Target, the ADF-H domain of Drosophila melanogaster twinfilin: EQLAKVFGKAKNGKFRVIKVSIENEQLSCGATAETKKDWERDYDKLIGPLLEKDVPCYILYRLDAKIPLGYSWLLISWTPDTASIRQKMVYASTKATLKTEFGSAYITEELHATTLDECTLEGYR

Starting antibody Fv: VH: QVQLVQSGAEVKKPGSSVKVSCKASGYTLTYVTIHWVRQAPGQGLEWMGEIDTFSNKADYNQRFKGRVTITADESTSTAYMELSSLRSEDTAVYYCARENPINLGPLEIWGQGTLVTVSS VL: DIVMTQTPLSLSVTPGQPASISCRSSQSLVNSDGNTLLHWYLQKPGQSPQLLIYEVSNRYSGVPDRFSGSGSGTDFTLKISRVEAEDVGVYYCMQDVSDEDTFGQGTKLEIK

Predicted starting complex, target first:
């Protein structure tokens, strides 16, 4: 539905980042942003505002490296330690579904983060 | 209503330092980029640097290399710009400004400015 | 360092008449994804700068439609279709395609 349209546009468009959440036990697109400068200069400025301190989410972030299918993507699993046990379990068990829905071949990098420092560009490196 | 409120005017002697504050009201400074721009009397705008409050990473105009330090304190929603080794040509109004968090680049919200006068 | 050059530096306009301000950059302002990172600000007398137009032609929220921007690559234009008294001030272009933002030297708009 709406999520599949966003993913299709992302793989072929100018989207830099997609925030994905789980609502009512289903994946939901929370926010998107387009590319501006390059993946390194966009990273902190676009990812920071999308993170909620105590609320898990997934972040799909487009790296500028090319692959045969288009661009490679980073998947960030934001699972803060302060999130409820139920949310932690739901996000851990749903990651495989998200990767299938987006297309596993596009996701060349993964990051599991429990602290905000891990979500920064420096923390990714 | 988001506002950036800056500290008051300062008079400084050559060779000293000044630290200008920029406090966000209505929002925390978490997850924004704050820029510093100055304007000498009768002159145009000069970009000094920025800080991303998510990563706490600051970037500077090379013309000020070694003299400017930009920091932020999340607990007080306040950004700071410190300029050292002041010279008379550093007399200017110093502005802080928030970069638009969606359209990155444009400076959408500006503080009221802080006049710093450097004279013997 | 990308040098931004505005012309004219001063402009005196009869109310109701059009005005045009040029901004030229020393390098292309187009990034690798085709975005052009050129913005316009107005500083009214005694006030802080305010954003007018971002990314060449997009009017910021609350900016009247008599303001328009155009251009590409290294040449950009801000136009005011019918100048009003409240438009008095200094107009600045700015680029942020490089790591260091730079402004044009400003164009002062006055009413005749």

The site centered on the target's helical stretch from Arg41 to Leu50. On one side, the heavy chain covered a largely nonpolar patch around Gly48, Leu51 and Leu116. On the other, the light chain met the loop carrying Thr35, Lys36 and Lys37. Antibody residues are labeled heavy or light, and unlabeled ones belong to the target. Numbering is sequential along each chain, with no antibody scheme applied. Nothing was measured experimentally, so all structures and binding effects are computed predictions.

The first candidate was heavy Phe54Tyr + heavy Ser55Thr + light Val97Leu. In CDR-H2, heavy Phe54 had rested against Asp44, Gly48, Leu51, Leu116, Cys119 and Thr120, while heavy Ser55 hydrogen-bonded to Asp44. The backbone of light Val97 had bonded to Arg41. Following these substitutions, predicted binding was greatly reduced. No reliable pose emerged, and this candidate alone could not show which change was responsible.

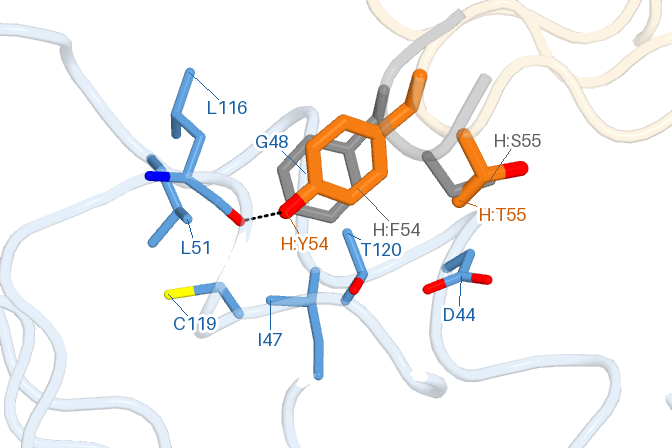
Heavy Phe54Tyr + heavy Ser55Thr near Asp44, Leu51 and Leu116, with old side chains in gray, new ones in orange and target residues in blue. Throughout, dashed lines are the polar contacts of just the one model drawn; the text goes by what most predictions agree on, which may be fewer bonds.

Light Asp99Arg reversed a CDR-L3 charge that had formed a salt bridge with Arg41. The computed verdict was neutral, so the start remained the running best. The new arginine lay against Arg41 despite their like charges and formed a salt bridge with Glu40. Having both an acid and a base at this spot on the target probably allowed one pairing to replace the other.

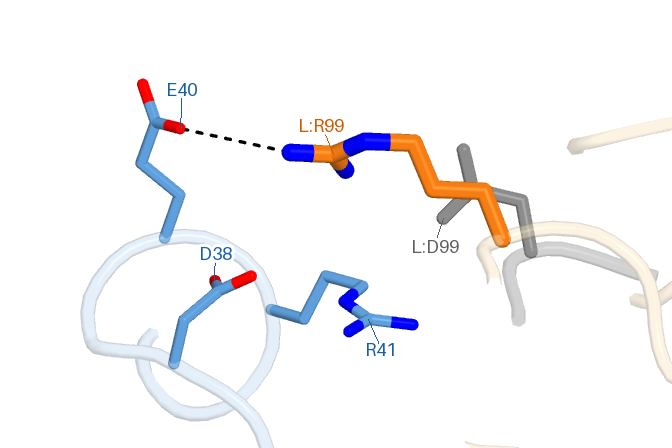
Light Asp99Arg beside Asp38, Glu40 and Arg41.

What was modeled next was heavy Phe54Thr, replacing the ring that lay on Gly48, Leu51 and Leu116, and it appeared to impair binding severely. The antibody could not be placed with confidence. A short, branched, partly polar side chain presumably could not cover the same surface.

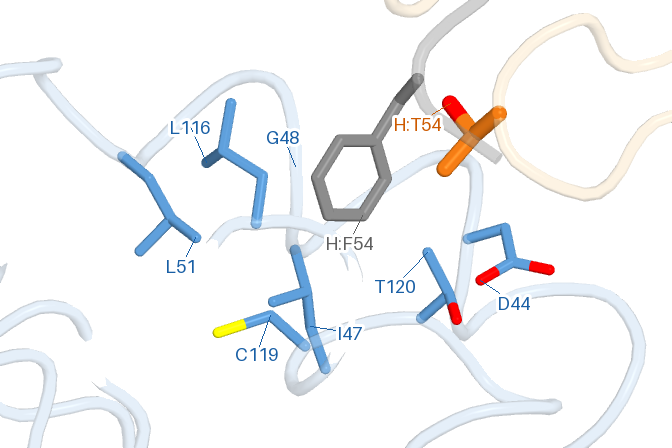
Heavy Phe54Thr among Gly48, Leu51 and Leu116.

Heavy Phe54Tyr alone added a hydroxyl to the ring that had contacted Leu51, Leu116 and Cys119. The way I see it, this was a large predicted loss, with no trustworthy pose to inspect. The hydroxyl may have been hard to accommodate in a snug, mostly nonpolar spot. This substitution would have been enough to explain the first candidate's result.

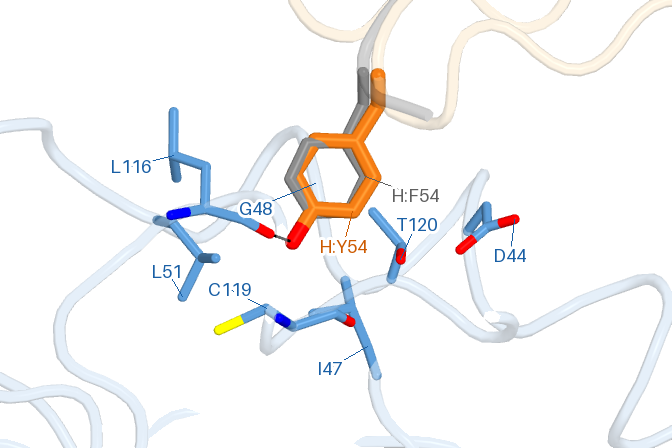
Heavy Phe54Tyr with Leu51, Leu116, Cys119 and Thr120.

Heavy Phe54Tyr + heavy Ser55Asn + heavy Ile102Thr changed the same ring, the serine bonded to Asp44, and a CDR-H3 isoleucine that had only grazed Lys36. Following this combination, modeled binding fell sharply, and the pose was uncertain. Since the tyrosine was damaging by itself, I could conclude only that the other two substitutions did not rescue it.

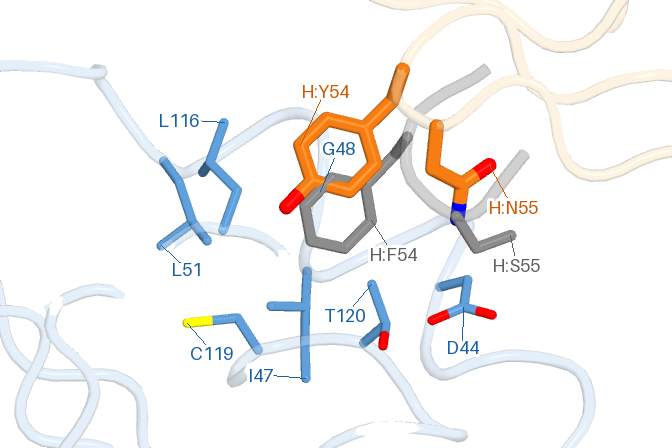
Heavy Phe54Tyr + heavy Ser55Asn near Asp44, Gly48 and Thr120.

Heavy Phe54Gln put a flexible amide in place of the ring spanning Gly48, Leu51 and Leu116. The predicted verdict was a large loss, and no dependable binding arrangement was found. Glutamine has more reach than threonine, so length without a flat hydrophobic face seemed insufficient.

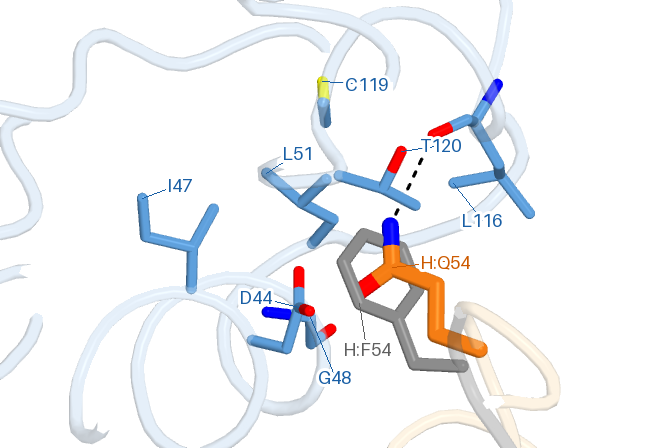
Heavy Phe54Gln near Ile47, Gly48, Leu51 and Leu116.

Next came heavy Glu50Asp + heavy Ser55Phe + light Asp33Gln. Heavy Glu50 had paired with Lys45, and heavy Ser55 had bonded to Asp44. Light Asp33, in CDR-L1, had made salt bridges with Arg16 and Arg62 and hydrogen bonds with Lys14 and Thr35. As modeled, the set appeared to impair binding greatly, leaving no credible pose. Shortening one acid, neutralizing another and adding a bulky ring were all plausible causes, but they could not be separated.

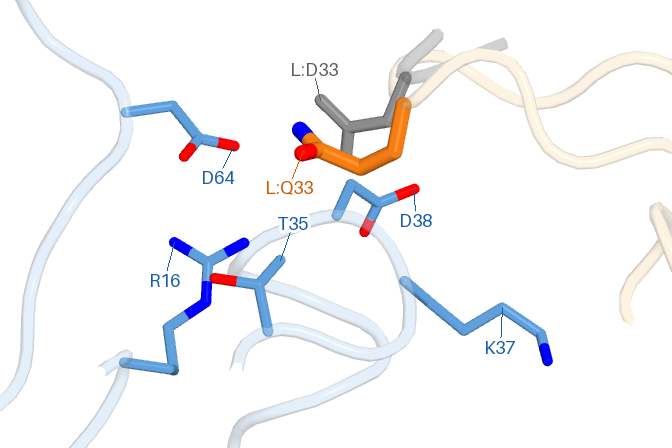
Light Asp33Gln near Arg16, Thr35 and Asp64, with the old binder laid onto the new pose.

Heavy Phe54Ala cut the side chain that had covered Leu51, Leu116 and their neighbors down to a methyl group. As I read the prediction, it was a major loss for binding. The model settled on no clear pose. Alanine adds neither bulk nor polarity, which suggested that losing the ring's packing was costly in itself.

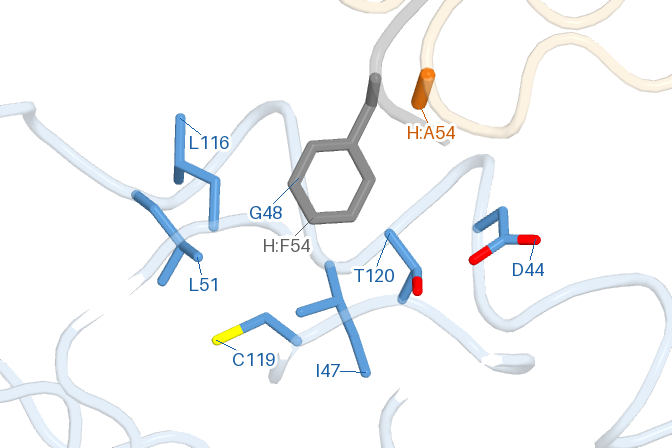
Heavy Phe54Ala with Gly48, Leu51, Leu116 and Cys119.

Light Asn31Tyr replaced a CDR-L1 amide that had hydrogen-bonded to the Lys36 backbone. Following this substitution, predicted binding was essentially unaltered, and it was not kept. The tyrosine leaned on Lys37 and bonded to Asp38 and Arg41, but the original bond disappeared, as did the salt bridge from light Glu55 to Lys36. The gains and losses may simply have canceled.

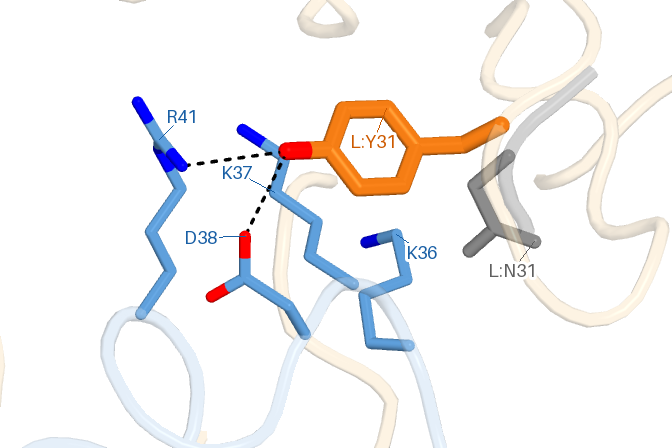
Light Asn31Tyr beside Lys36, Lys37, Asp38 and Arg41.

Heavy Asn56Gly removed a CDR-H2 side chain that had no consistent contact with the target. The computed verdict was a gain, and this became the running best. Glycine made no steady contact either, and heavy Ser55 lost its hydrogen bond to Asp44, so the contacts did not explain the improvement. Glycine tolerates unusual backbone angles and might have eased the turn carrying heavy Phe54.

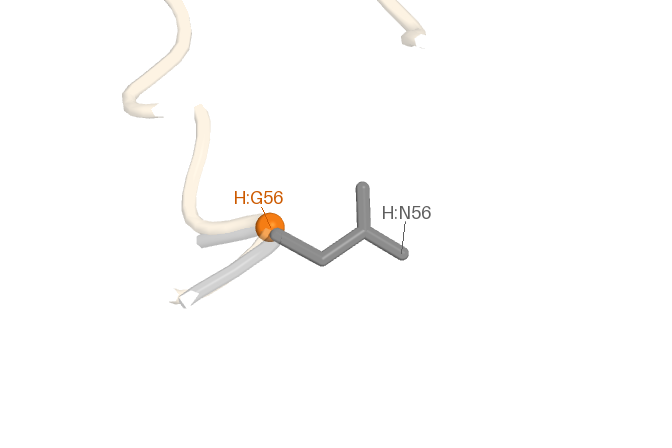
Heavy Asn56Gly, with no target residue close enough to be drawn.

On that background, heavy Glu99Gln neutralized a CDR-H3 acid that had both pressed against Lys45 and formed a salt bridge with it. In the model, it appeared to impair binding, and it was dropped. The glutamine only brushed Lys36 and Lys45. Because the two side chains are nearly the same size, the missing charge was the likely cause.

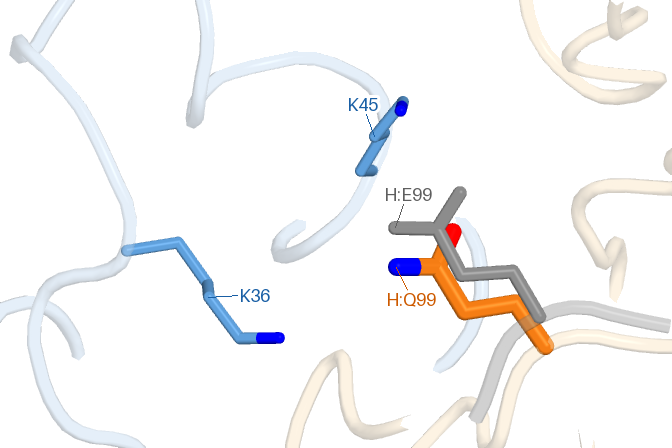
Heavy Glu99Gln with Lys36 and Lys45.

Light Tyr60Phe + light Val97Leu + light Asp101Pro changed three peripheral residues. Light Val97 by then only skimmed Lys37 and Arg41, and the other two had no steady target contact. To my eye, this was a predicted gain, and all three joined heavy Asn56Gly in the running best. The new residues hardly engaged the target, but hydrogen bonds appeared from heavy Asn103 to Lys36, light Asn31 to the Thr35 backbone, and light Asn35 to Glu34. The loops may have seated differently, though no single substitution could take the credit.

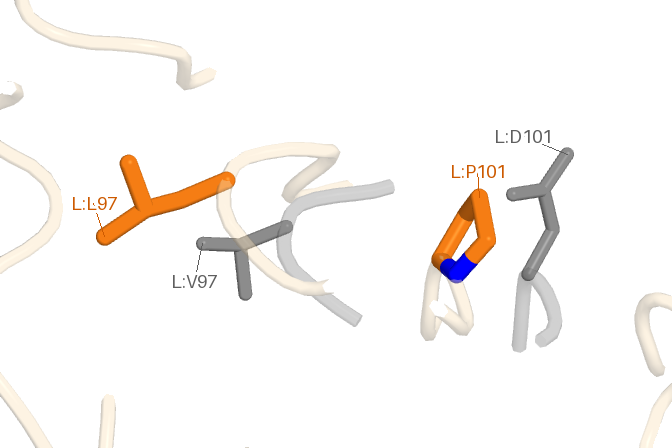
Light Val97Leu + light Asp101Pro, with no target residue near enough to show.

Heavy Phe54Tyr + heavy Glu99Gln + heavy Pro106Glu altered the ring on the nonpolar patch, an acid paired with Lys45, and a CDR-H3 proline without steady contacts. Following these changes, computed binding was far below that of the running best. The tyrosine bonded to the backbones of Cys119 and Thr120 but gave up Asp44, Ile47 and Leu51. The glutamine scarcely reached Lys45, and the new glutamate found no stable partner. Two individually unfavorable substitutions probably accounted for much of the drop.

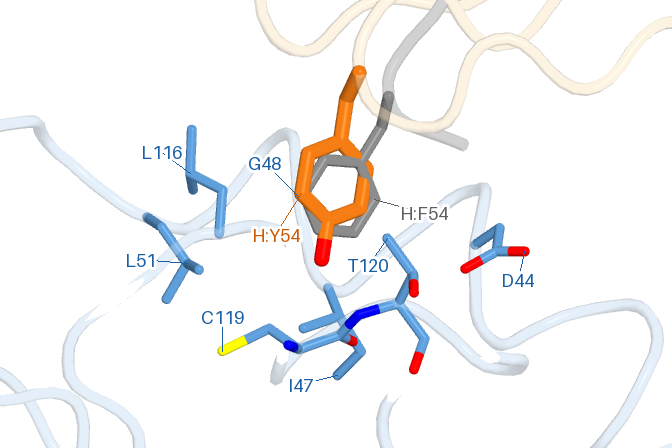
Heavy Phe54Tyr near Leu51, Cys119 and Thr120.

In heavy Tyr31Trp + heavy Leu104Val + light Asp99Lys, the CDR-H1 tyrosine had lain on Gly48 and Leu116, the CDR-H3 leucine on Lys45 and Leu46, and the aspartate had paired with Arg41. The modeled verdict was a large loss. Yet the tryptophan also reached Pro49, Leu51 and Lys53, and the valine added Lys36 and Lys37. The lysine stayed against Arg41 with no salt bridge, while heavy Phe54 slipped off Ile47. Repulsion or poorer seating might have outweighed the wider contact, but the cause was not isolated.

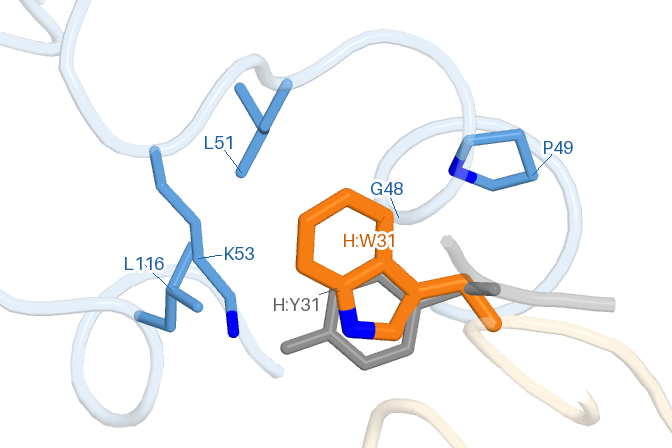
Heavy Tyr31Trp with Gly48, Pro49, Leu51, Lys53 and Leu116.

Heavy Asp52Val + heavy Glu108Phe + light Leu97Phe followed. Heavy Asp52 had sat against the like-charged Asp44, heavy Glu108 had no regular contact, and light Leu97 just grazed Lys37. This combination appeared to leave modeled binding unaffected and was not carried forward. The valine nestled against Asp44 and Lys45, while neither phenylalanine gained a real contact. Any relief of repulsion may have been offset elsewhere, as heavy Phe54 lost touch with Leu116.

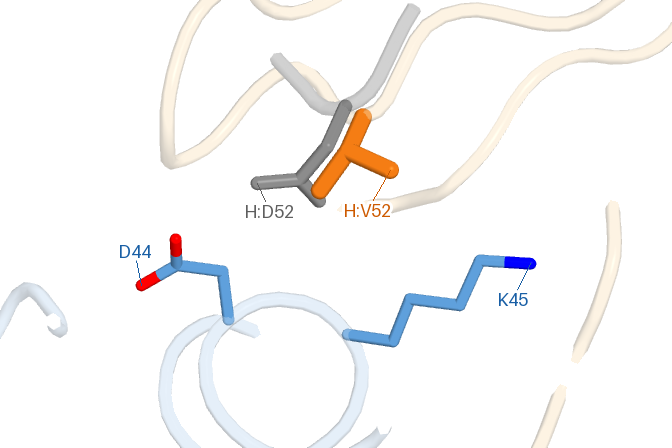
Heavy Asp52Val beside Asp44 and Lys45.

Heavy Ile102Val trimmed one carbon from a side chain in faint contact with Thr32, Ala33 and Leu46. The way I see it, this was a loss for predicted binding. Valine kept the same faint contacts, so nothing local explained it. Farther away, light Asp33 lost its salt bridge to Arg62 and heavy Phe54 left Ile47, hinting at a shift across the interface.

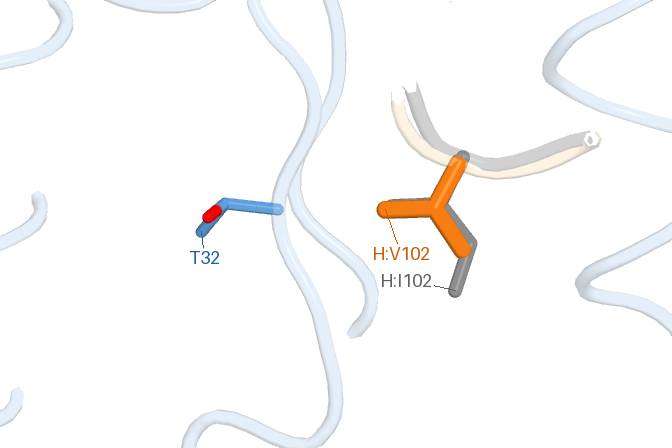
Heavy Ile102Val near Thr32.

Heavy Asp52Val was then tried alone, replacing the CDR-H2 acid next to Asp44. Following this substitution, predicted binding was slightly enhanced, making it the running best. Valine again contacted Asp44 and Lys45. The backbone of heavy Leu104 gained a hydrogen bond to Lys36, although heavy Thr33 lost contact with Lys45. Removing an acid that faced another acid probably helped, and the two phenylalanines that accompanied it earlier had apparently added nothing as a pair.

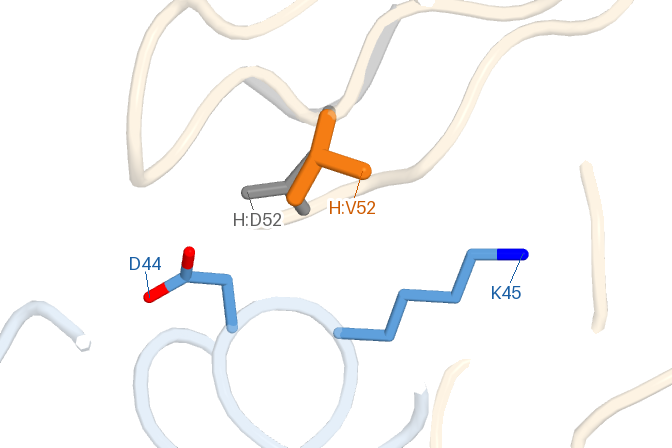
Heavy Asp52Val with Asp44 and Lys45.

Heavy Phe54Tyr was evaluated on this updated background, where the ring had touched Asp44, Ile47, Gly48, Leu51, Leu116, Cys119 and Thr120. The predicted verdict was a loss. Tyrosine retained most of that packing and bonded to the backbones of Leu116 and Thr120, but it lost Leu51, and heavy Tyr31 lost Leu116. The new bonds seemingly did not repay the cost of burying a hydroxyl and disturbing the fit.

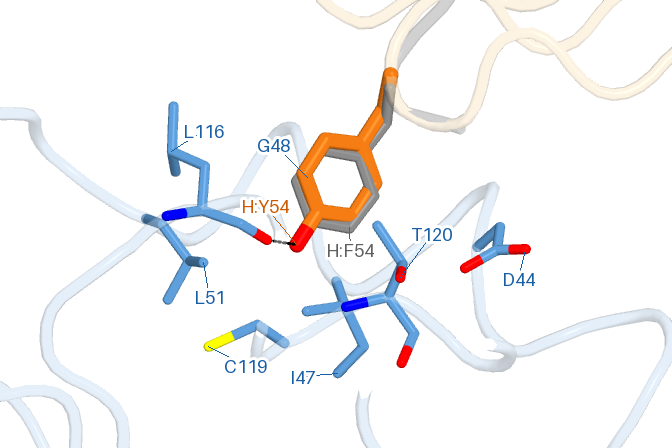
Heavy Phe54Tyr among Leu51, Leu116, Cys119 and Thr120.

The best design overall carried heavy Asp52Val + heavy Asn56Gly + light Tyr60Phe + light Val97Leu + light Asp101Pro. It was predicted to bind far better than the start, with a confidently modeled interface.

Final sequence: VH: QVQLVQSGAEVKKPGSSVKVSCKASGYTLTYVTIHWVRQAPGQGLEWMGEIVTFSGKADYNQRFKGRVTITADESTSTAYMELSSLRSEDTAVYYCARENPINLGPLEIWGQGTLVTVSS VL: DIVMTQTPLSLSVTPGQPASISCRSSQSLVNSDGNTLLHWYLQKPGQSPQLLIYEVSNRFSGVPDRFSGSGSGTDFTLKISRVEAEDVGVYYCMQDLSDEPTFGQGTKLEIK

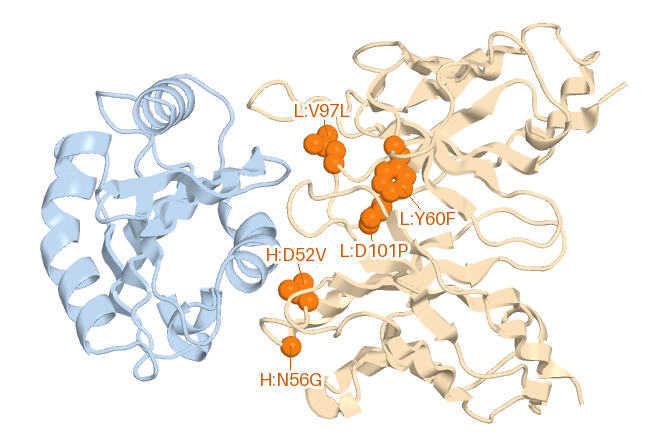
The whole final complex, with the target in pale blue, the binder in pale orange and side chains that differ from the start as orange spheres.

For this target, the predictions most clearly favored phenylalanine at heavy 54, covering the patch around Gly48, Leu51 and Leu116 with heavy Tyr31 alongside. They also favored negative charge around Lys45, supplied by heavy Glu99 and heavy Glu50, though only the former was tested alone. Next to Asp44, valine at heavy 52 did slightly better than an acid.

The rest of the modeled interface relied on heavy Leu104 against Lys45 and Leu46, on light Asn31 and light Asn35 bonding to the backbone around Thr35, and on light Asp33, light Glu55 and light Asp99 pairing with Arg62, Lys36 and Arg41, respectively. Light 31 tolerated tyrosine, and light 99 tolerated arginine. Away from direct contact, the predictions favored glycine at heavy 56 and the three light substitutions as a set.

They argued against shrinking heavy Phe54 or giving it a hydroxyl, neutralizing heavy Glu99, and trimming heavy Ile102. Extra contacts were no assurance of better predicted binding when existing packing or charge pairs were lost along the way.